# Fitting a nanobody to a Pseudomonas STAS-like domain

This site on a STAS-like domain-containing protein from Pseudomonas is mostly loops, with greasy side chains lying among charges, hydroxyls and exposed backbone. A binder has to cover the nonpolar parts while compensating any polar group it strips of water.

Target sequence: MKPEKVFNVAEYTDTPIGRNSLDGPKNGADYRDNVVVPALVDYQTIKLDFSETIGTTPSFLEEIFGGIIRERILSPAELKRRVIVISKYESVKRNINKYIDEAAAKLN

Starting nanobody (VHH): QLQLVESGGGLVQAGGSMRLSCAASRNIADDIMGWHRQAPGKQRELVAKIYYTETDYADSVKGRFTISRDNTKNTVYLQMNSLKVEDTAVYYCAAVDPEDDAAYWGQGTQVTVSS

Here is the predicted structure of the unmutated complex.
Amino acid sequence: MKPEKVFNVAEYTDTPIGRNSLDGPKNGADYRDNVVVPALVDYQTIKLDFSETIGTTPSFLEEIFGGIIRERILSPAELKRRVIVISKYESVKRNINKYIDEAAAKLN
Amino acid sequence: QLQLVESGGGLVQAGGSMRLSCAASRNIADDIMGWHRQAPGKQRELVAKIYYTETDYADSVKGRFTISRDNTKNTVYLQMNSLKVEDTAVYYCAAVDPEDDAAYWGQGTQVTVSS
């Protein structure tokens, strides 16, 4: 496994909003399944860089991070370690930890 | 929902200045507002964004461009100084409403920087 990859989220979309295909073709579920999860096979750590996007929404982020937990792809500890978000907004980072923990709590 | 209309584009000499305006059809105080640009044959890119008082800029425009807004006029501005030929593009105003999980785009305004 390679040590690290940085993904420029703006190359996927400059408006990373929406949870799934009901919200449009560029959405959190699509990004999770076609970018994030495949990259976890090849890289020990991936960084999702939102710096060149206008911003993101709770639906986009929760579907990625909560979805990884709901599908049991990684444990909460593994996910927090292996998938890092780069964003100017500190609230984005805090909310991701919340999404992971809340998704894990609902598994039982 | 939200309509965005850009204005102020045109032809300008390299080294010159230009101010773009984006008029919104509703209050935008709680939206993330941004300016993007697309040059021929290139992917659209973020130029500047503003959310409340926080601003951010693409590295290629830092120190030359300034985003601002006037919420009483529902208008966002892009002041562009020290323009370069590389700044030639269609400039788009964008808004993200984080509460509604929605994004909106203007039709764009052409900026052409001649050498």

Every structure and outcome here comes from comparing predicted complexes, and none is measured. Numbering runs sequentially along each chain, without an antibody scheme. Each mutant is compared with the working design, meaning the best so far.

## 1. P98A

Predicted engagement of the target by the P98A variant wanes. Pro98 in CDR3 grazes target Thr57 and Pro58, whereas alanine keeps no consistent contact, probably because it is too small. Proline stays.

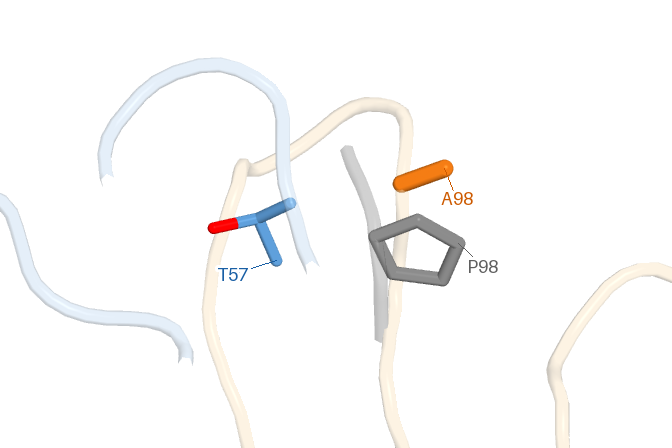
P98A beside target Thr57, with the old side chain gray, the new one orange and the target blue. Each close-up shows one of several predicted models, with close polar atoms joined by dashes; the text counts only contacts that most of the models share.

## 2. A95G

With A95G applied, binding is expected to fall sharply. Both residues at this CDR3 position only brush target Ile54, so the contacts don't explain the loss. Glycine may loosen the base of the loop, and alanine is kept.

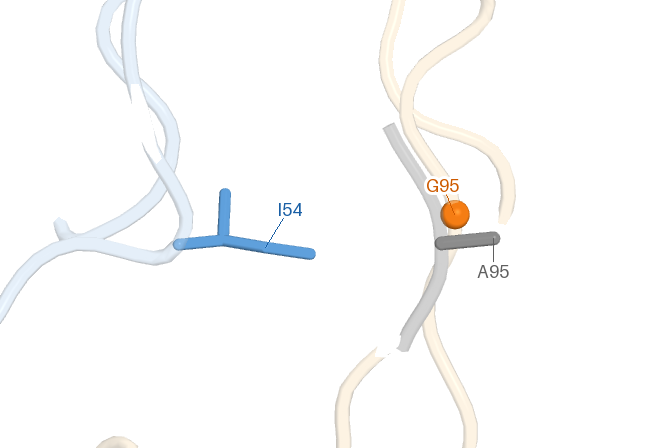
A95G beside target Ile54.

## 3. E54V

Mutant E54V has greatly diminished predicted binding. The binder's Glu54, in CDR2, rests against target Tyr89, but with valine the nanobody cannot be placed reliably. A short, branched hydrocarbon may be a poor substitute for a flexible, water-friendly acid.

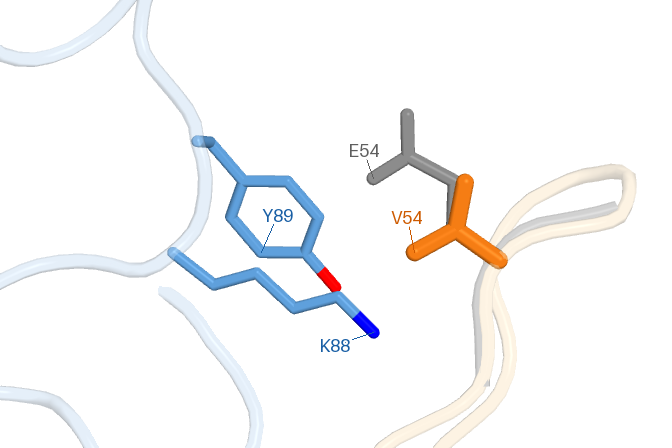
E54V laid onto the earlier pose, with target Lys88 and Tyr89.

## 4. V96L

Modeling suggests that, upon V96L, the binder gains a great deal of affinity. Val96 in CDR3 meets only target Ile54, while leucine also reaches Ile17 and Gly55. Its extra carbon plausibly fills nonpolar space that valine leaves open. This becomes the working design.

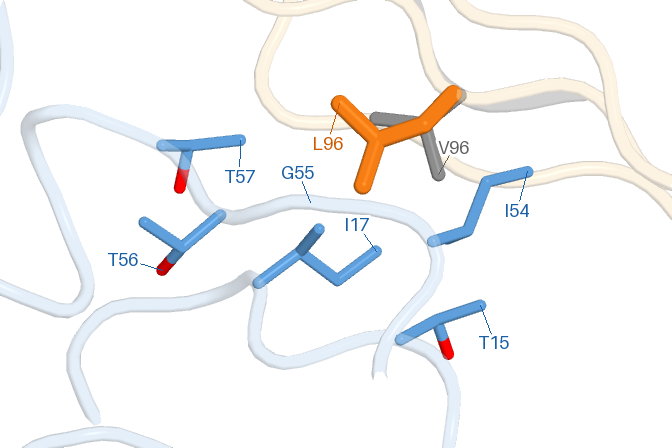
V96L among target Thr15, Ile17, Ile54, Gly55, Thr56 and Thr57.

## 5. L96D

Computed engagement by the L96D variant drops steeply. Leucine's fit against target Ile17, Ile54 and Gly55 gives way to an uncertain pose. Burying a carboxylate among those nonpolar groups is likely costly.

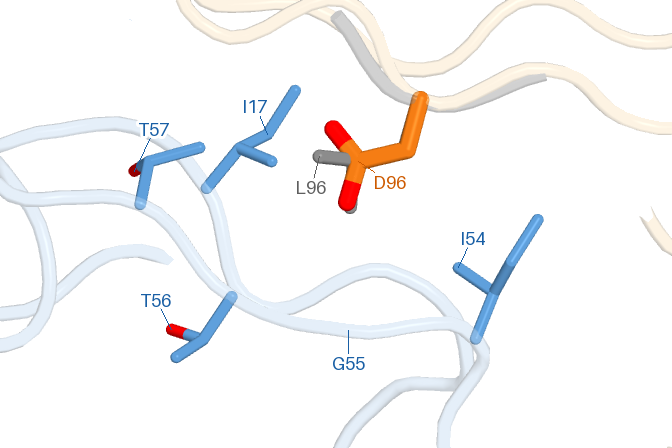
L96D laid onto the earlier pose, near target Ile17, Ile54 and Gly55.

## 6. P98A with Leu96 present

With P98A applied to this working design, predicted binding is much reduced. The light CDR3 contact with target Thr57 and Pro58 disappears again. This time the pose also shifts, and binder Asp56 loses its salt bridge to target Lys88, which may account for the larger penalty.

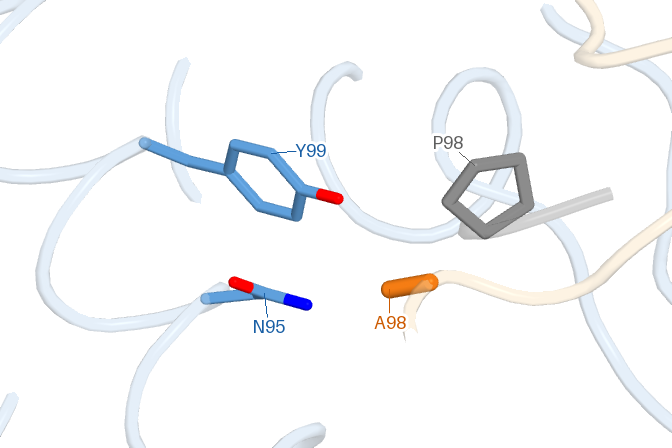
P98A with the old binder laid onto the new pose, near target Asn95 and Tyr99.

## 7. G34Q

Mutant G34Q shows far weaker modeled binding. Gly34 in CDR1 just reaches target Ile54, and glutamine leaves no dependable pose. There is probably no room for a long side chain here.

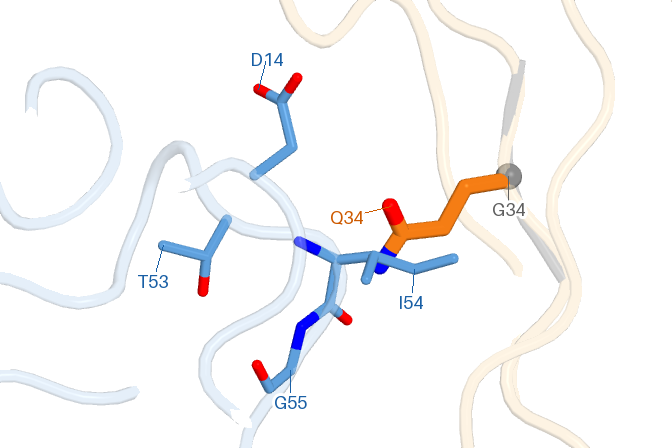
G34Q laid onto the earlier pose, with target Asp14, Thr53, Ile54 and Gly55.

## 8. K49I

Modeling suggests that K49I costs the binder affinity. Lys49 in CDR2 hydrogen-bonds to the backbone of target Thr53 and lies against Ile54. Isoleucine preserves the packing but has no side-chain donor, a likely reason for the decline. Binder His36 also stops packing against target Asp14.

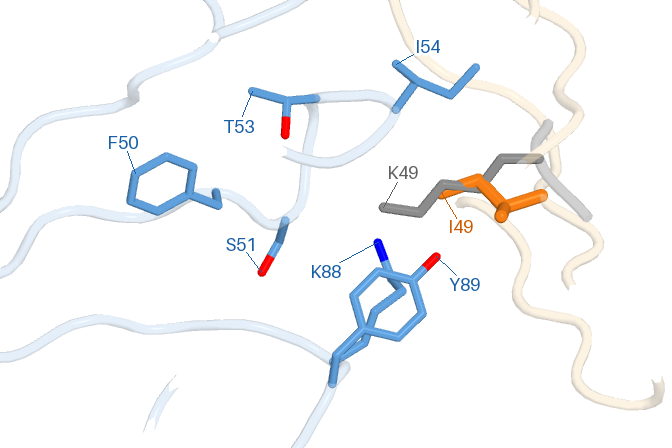
K49I near target Thr53, Ile54, Lys88 and Tyr89.

## 9. D101T

Predicted engagement by the D101T variant wanes severely. Asp101 in CDR3 hydrogen-bonds to the target's Gly18 backbone and to Thr57 and Ser59, despite the like charge of target Asp23 nearby. Threonine yields no trustworthy pose, suggesting that a hydroxyl cannot stand in for the carboxylate.

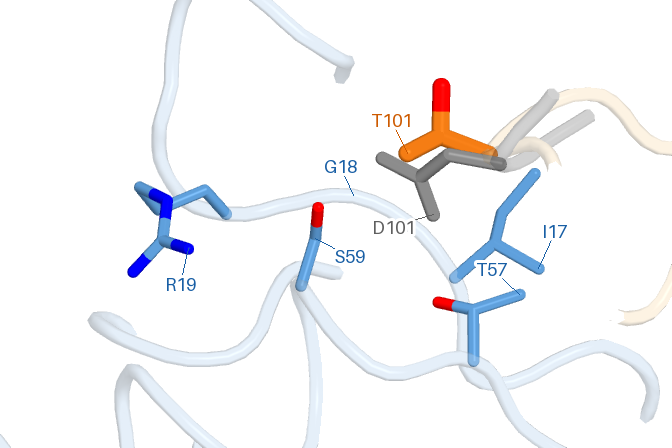
D101T laid onto the earlier pose, near target Gly18, Thr57 and Ser59.

## 10. D101I

With D101I applied, binding is expected to be far weaker. Isoleucine's side chain cannot make aspartate's hydrogen bonds to target Gly18, Thr57 and Ser59, and the pose becomes uncertain. That network apparently outweighs any repulsion from target Asp23.

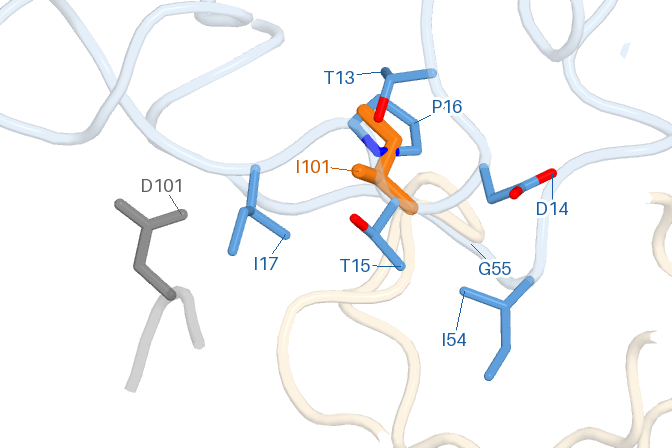
D101I laid onto the earlier pose, near target Asp14, Thr15, Ile17 and Ile54.

## 11. D97L

Mutant D97L has strongly diminished computed binding. Asp97 in CDR3 only skims target Thr57, and leucine finds no lasting contact. Elsewhere, binder Leu96 loses target Ile17 and binder Trp105 loses target Asp14, although framework Leu46 gains target Ile54. The aspartate may therefore help shape the loop for its neighbors.

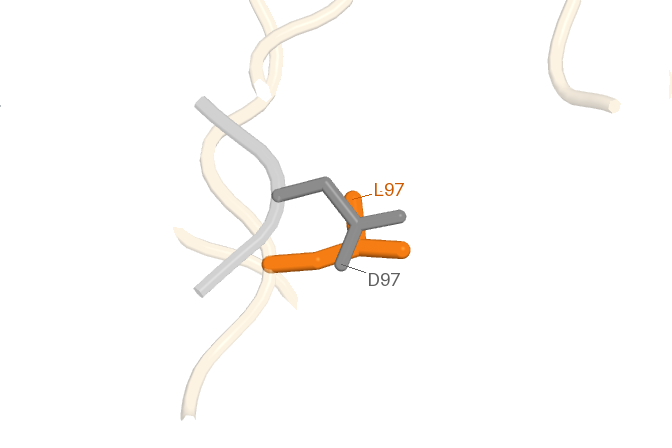
D97L, with no target residue close enough to draw.

## 12. E54M

Modeling suggests a large loss of affinity upon E54M. In the working design, CDR2 Glu54 only grazes target Tyr89, and methionine sits against it more fully. However, binder Ala103 loses target Thr15, binder Trp105 loses target Asp14, and binder Asp101 is no longer close to target Asp23. The local gain seems to come at the expense of seating elsewhere.

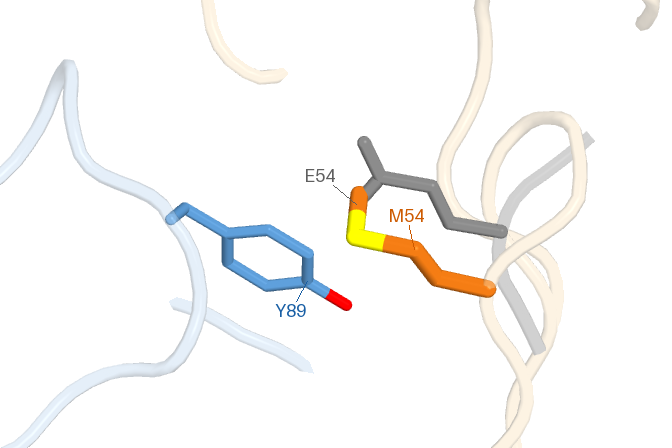
E54M beside target Tyr89.

## 13. Y51T

Predicted engagement by the Y51T variant persists about unchanged. Tyr51 in CDR2 leans on target Tyr89, which the smaller threonine hardly reaches. Binder Glu54 now settles against that ring, perhaps compensating. The edit is not carried forward.

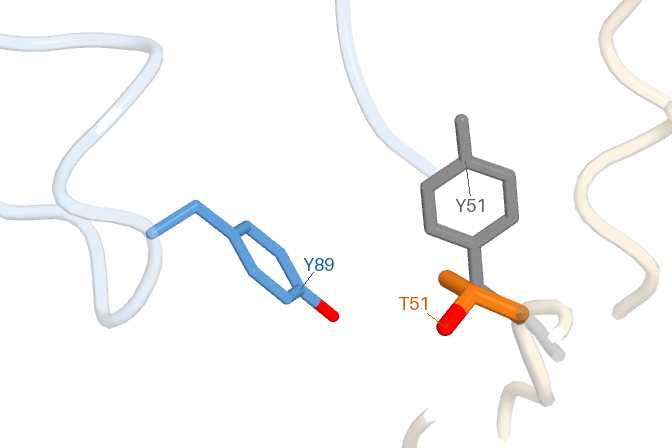
Y51T beside target Tyr89.

## 14. L96M

With L96M applied, modeled binding is greatly reduced. Leucine's contacts with target Ile17, Ile54 and Gly55 give way to an unreliable placement. Methionine is also nonpolar, but longer and unbranched, so shape appears to matter as well as greasiness.

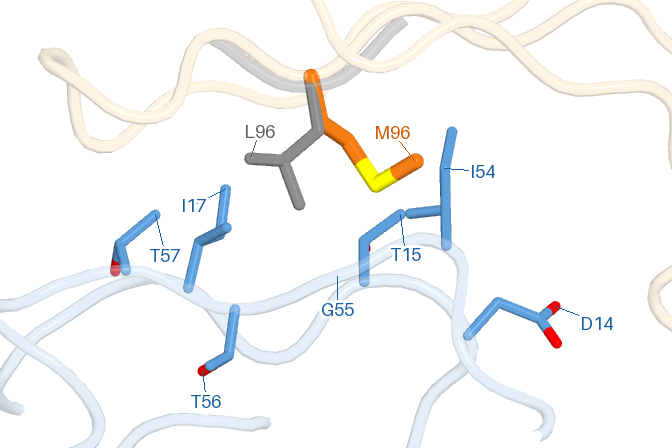
L96M laid onto the earlier pose, near target Ile17, Ile54 and Gly55.

## 15. L96S

Mutant L96S is predicted to bind far more weakly. No convincing pose emerges, and serine is probably too small and polar to cover target Ile17, Ile54 and Gly55 as leucine does.

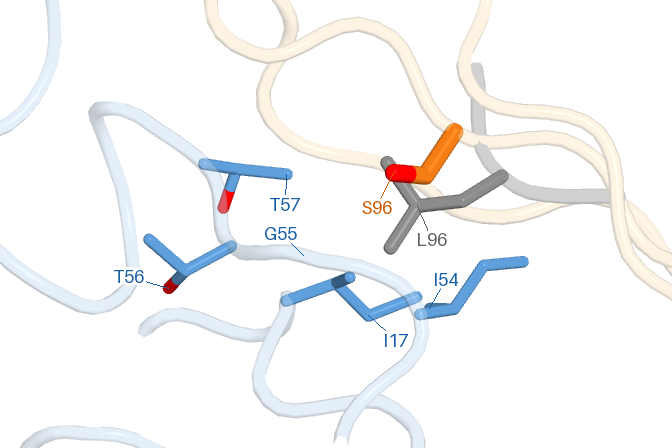
L96S near target Ile17, Ile54 and Gly55.

## 16. Y51L

Modeling suggests that, upon Y51L, the binder roughly retains its affinity. Leucine takes over tyrosine's contact with target Tyr89, and binder Lys49 joins in. An aromatic ring seems dispensable at this CDR2 position, but without a clear gain Tyr51 stays.

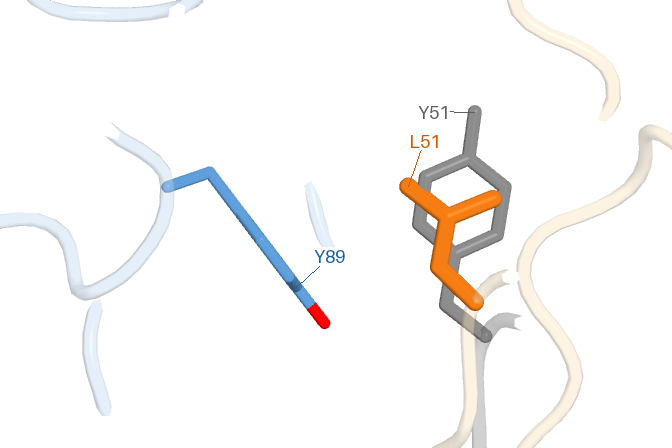
Y51L beside target Tyr89.

## 17. L96Q

Computed engagement by the L96Q variant falls heavily. The nanobody has no well-defined placement, plausibly because glutamine brings a polar amide to the spot where leucine meets target Ile17, Ile54 and Gly55.

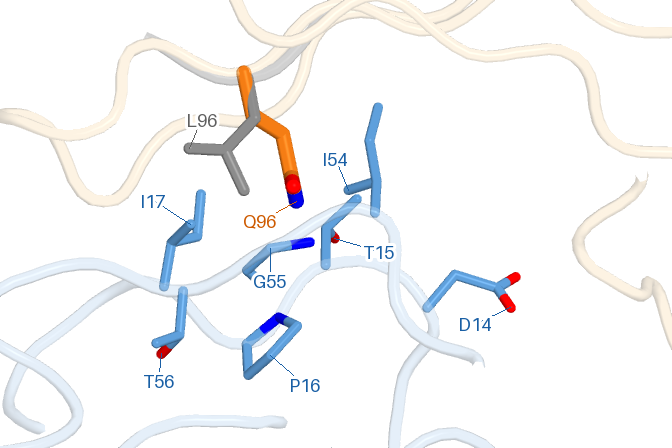
L96Q laid onto the earlier pose, near target Ile17, Ile54 and Gly55.

## 18. I32V

With I32V applied, binding is expected to drop sharply. Ile32 in CDR1 presses against target Ile54, whereas valine leaves the pose in doubt. Only one carbon is removed, which suggests that this contact depends on reach.

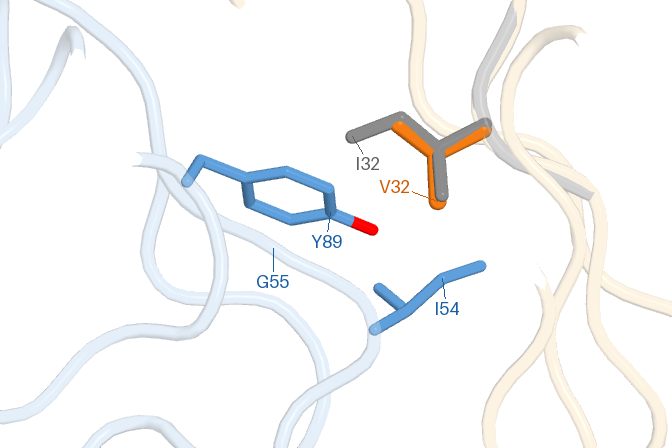
I32V laid onto the earlier pose, with target Ile54, Gly55 and Tyr89.

## 19. P98I

Mutant P98I shows enhanced predicted binding. Where CDR3 proline only brushes target Thr57 and Pro58, isoleucine nestles against Pro58. Binder Lys49 gains contact with target Tyr89, and target Lys88 trades its salt bridge with binder Asp56 for a hydrogen bond to the backbone of binder Thr55. Given alanine's losses, nonpolar bulk seems more useful here than proline's rigidity. The edit is kept.

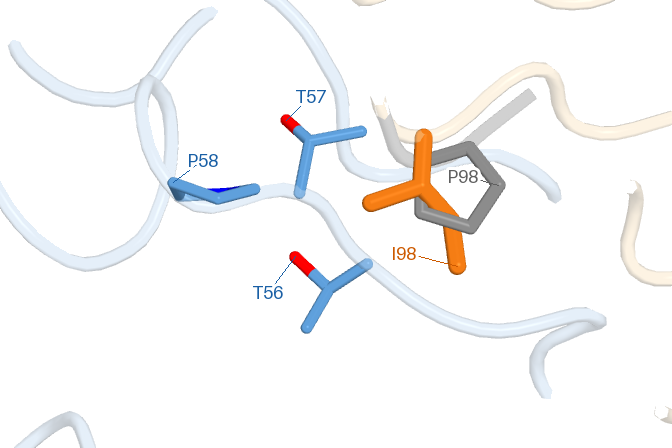
P98I beside target Thr56, Thr57 and Pro58.

## The resulting design

The best design overall carries V96L and P98I, and its predicted binding is far better than that of the start.

Final sequence: QLQLVESGGGLVQAGGSMRLSCAASRNIADDIMGWHRQAPGKQRELVAKIYYTETDYADSVKGRFTISRDNTKNTVYLQMNSLKVEDTAVYYCAALDIEDDAAYWGQGTQVTVSS

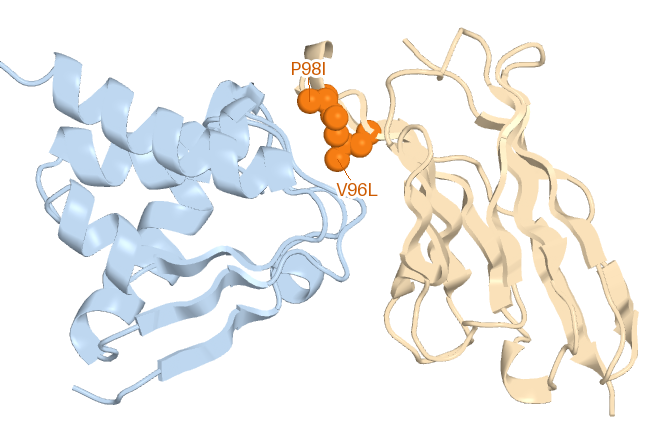
The whole final complex, target pale blue and binder pale orange, with the V96L and P98I side chains as orange spheres.

## What this target wants from a binder

The predictions favor a closely fitted nonpolar center around target Ile54. On the binder, that means leucine at 96, isoleucine at 32, glycine at 34 and alanine at 95, with isoleucine at 98 extending the coverage to target Pro58.

Around this center, they favor polar anchors: binder Asp101 for target Gly18, Thr57 and Ser59, and binder Lys49 for the target's Thr53 backbone. Framework His36, Arg44 and Trp105 meet target Asp14, the arginine through a salt bridge, though no edit tests them. Binder position 51 is forgiving, accepting tyrosine, threonine or leucine about equally.

The changes to avoid, by these predictions, are polar residues or methionine at binder position 96, smaller side chains at 32, 95 or 98, added bulk at 34, and loss of the hydrogen-bonding groups at 49 or 101. Hydrophobic replacements for binder Glu54 and Asp97 are also disfavored, even though those acids make little direct contact.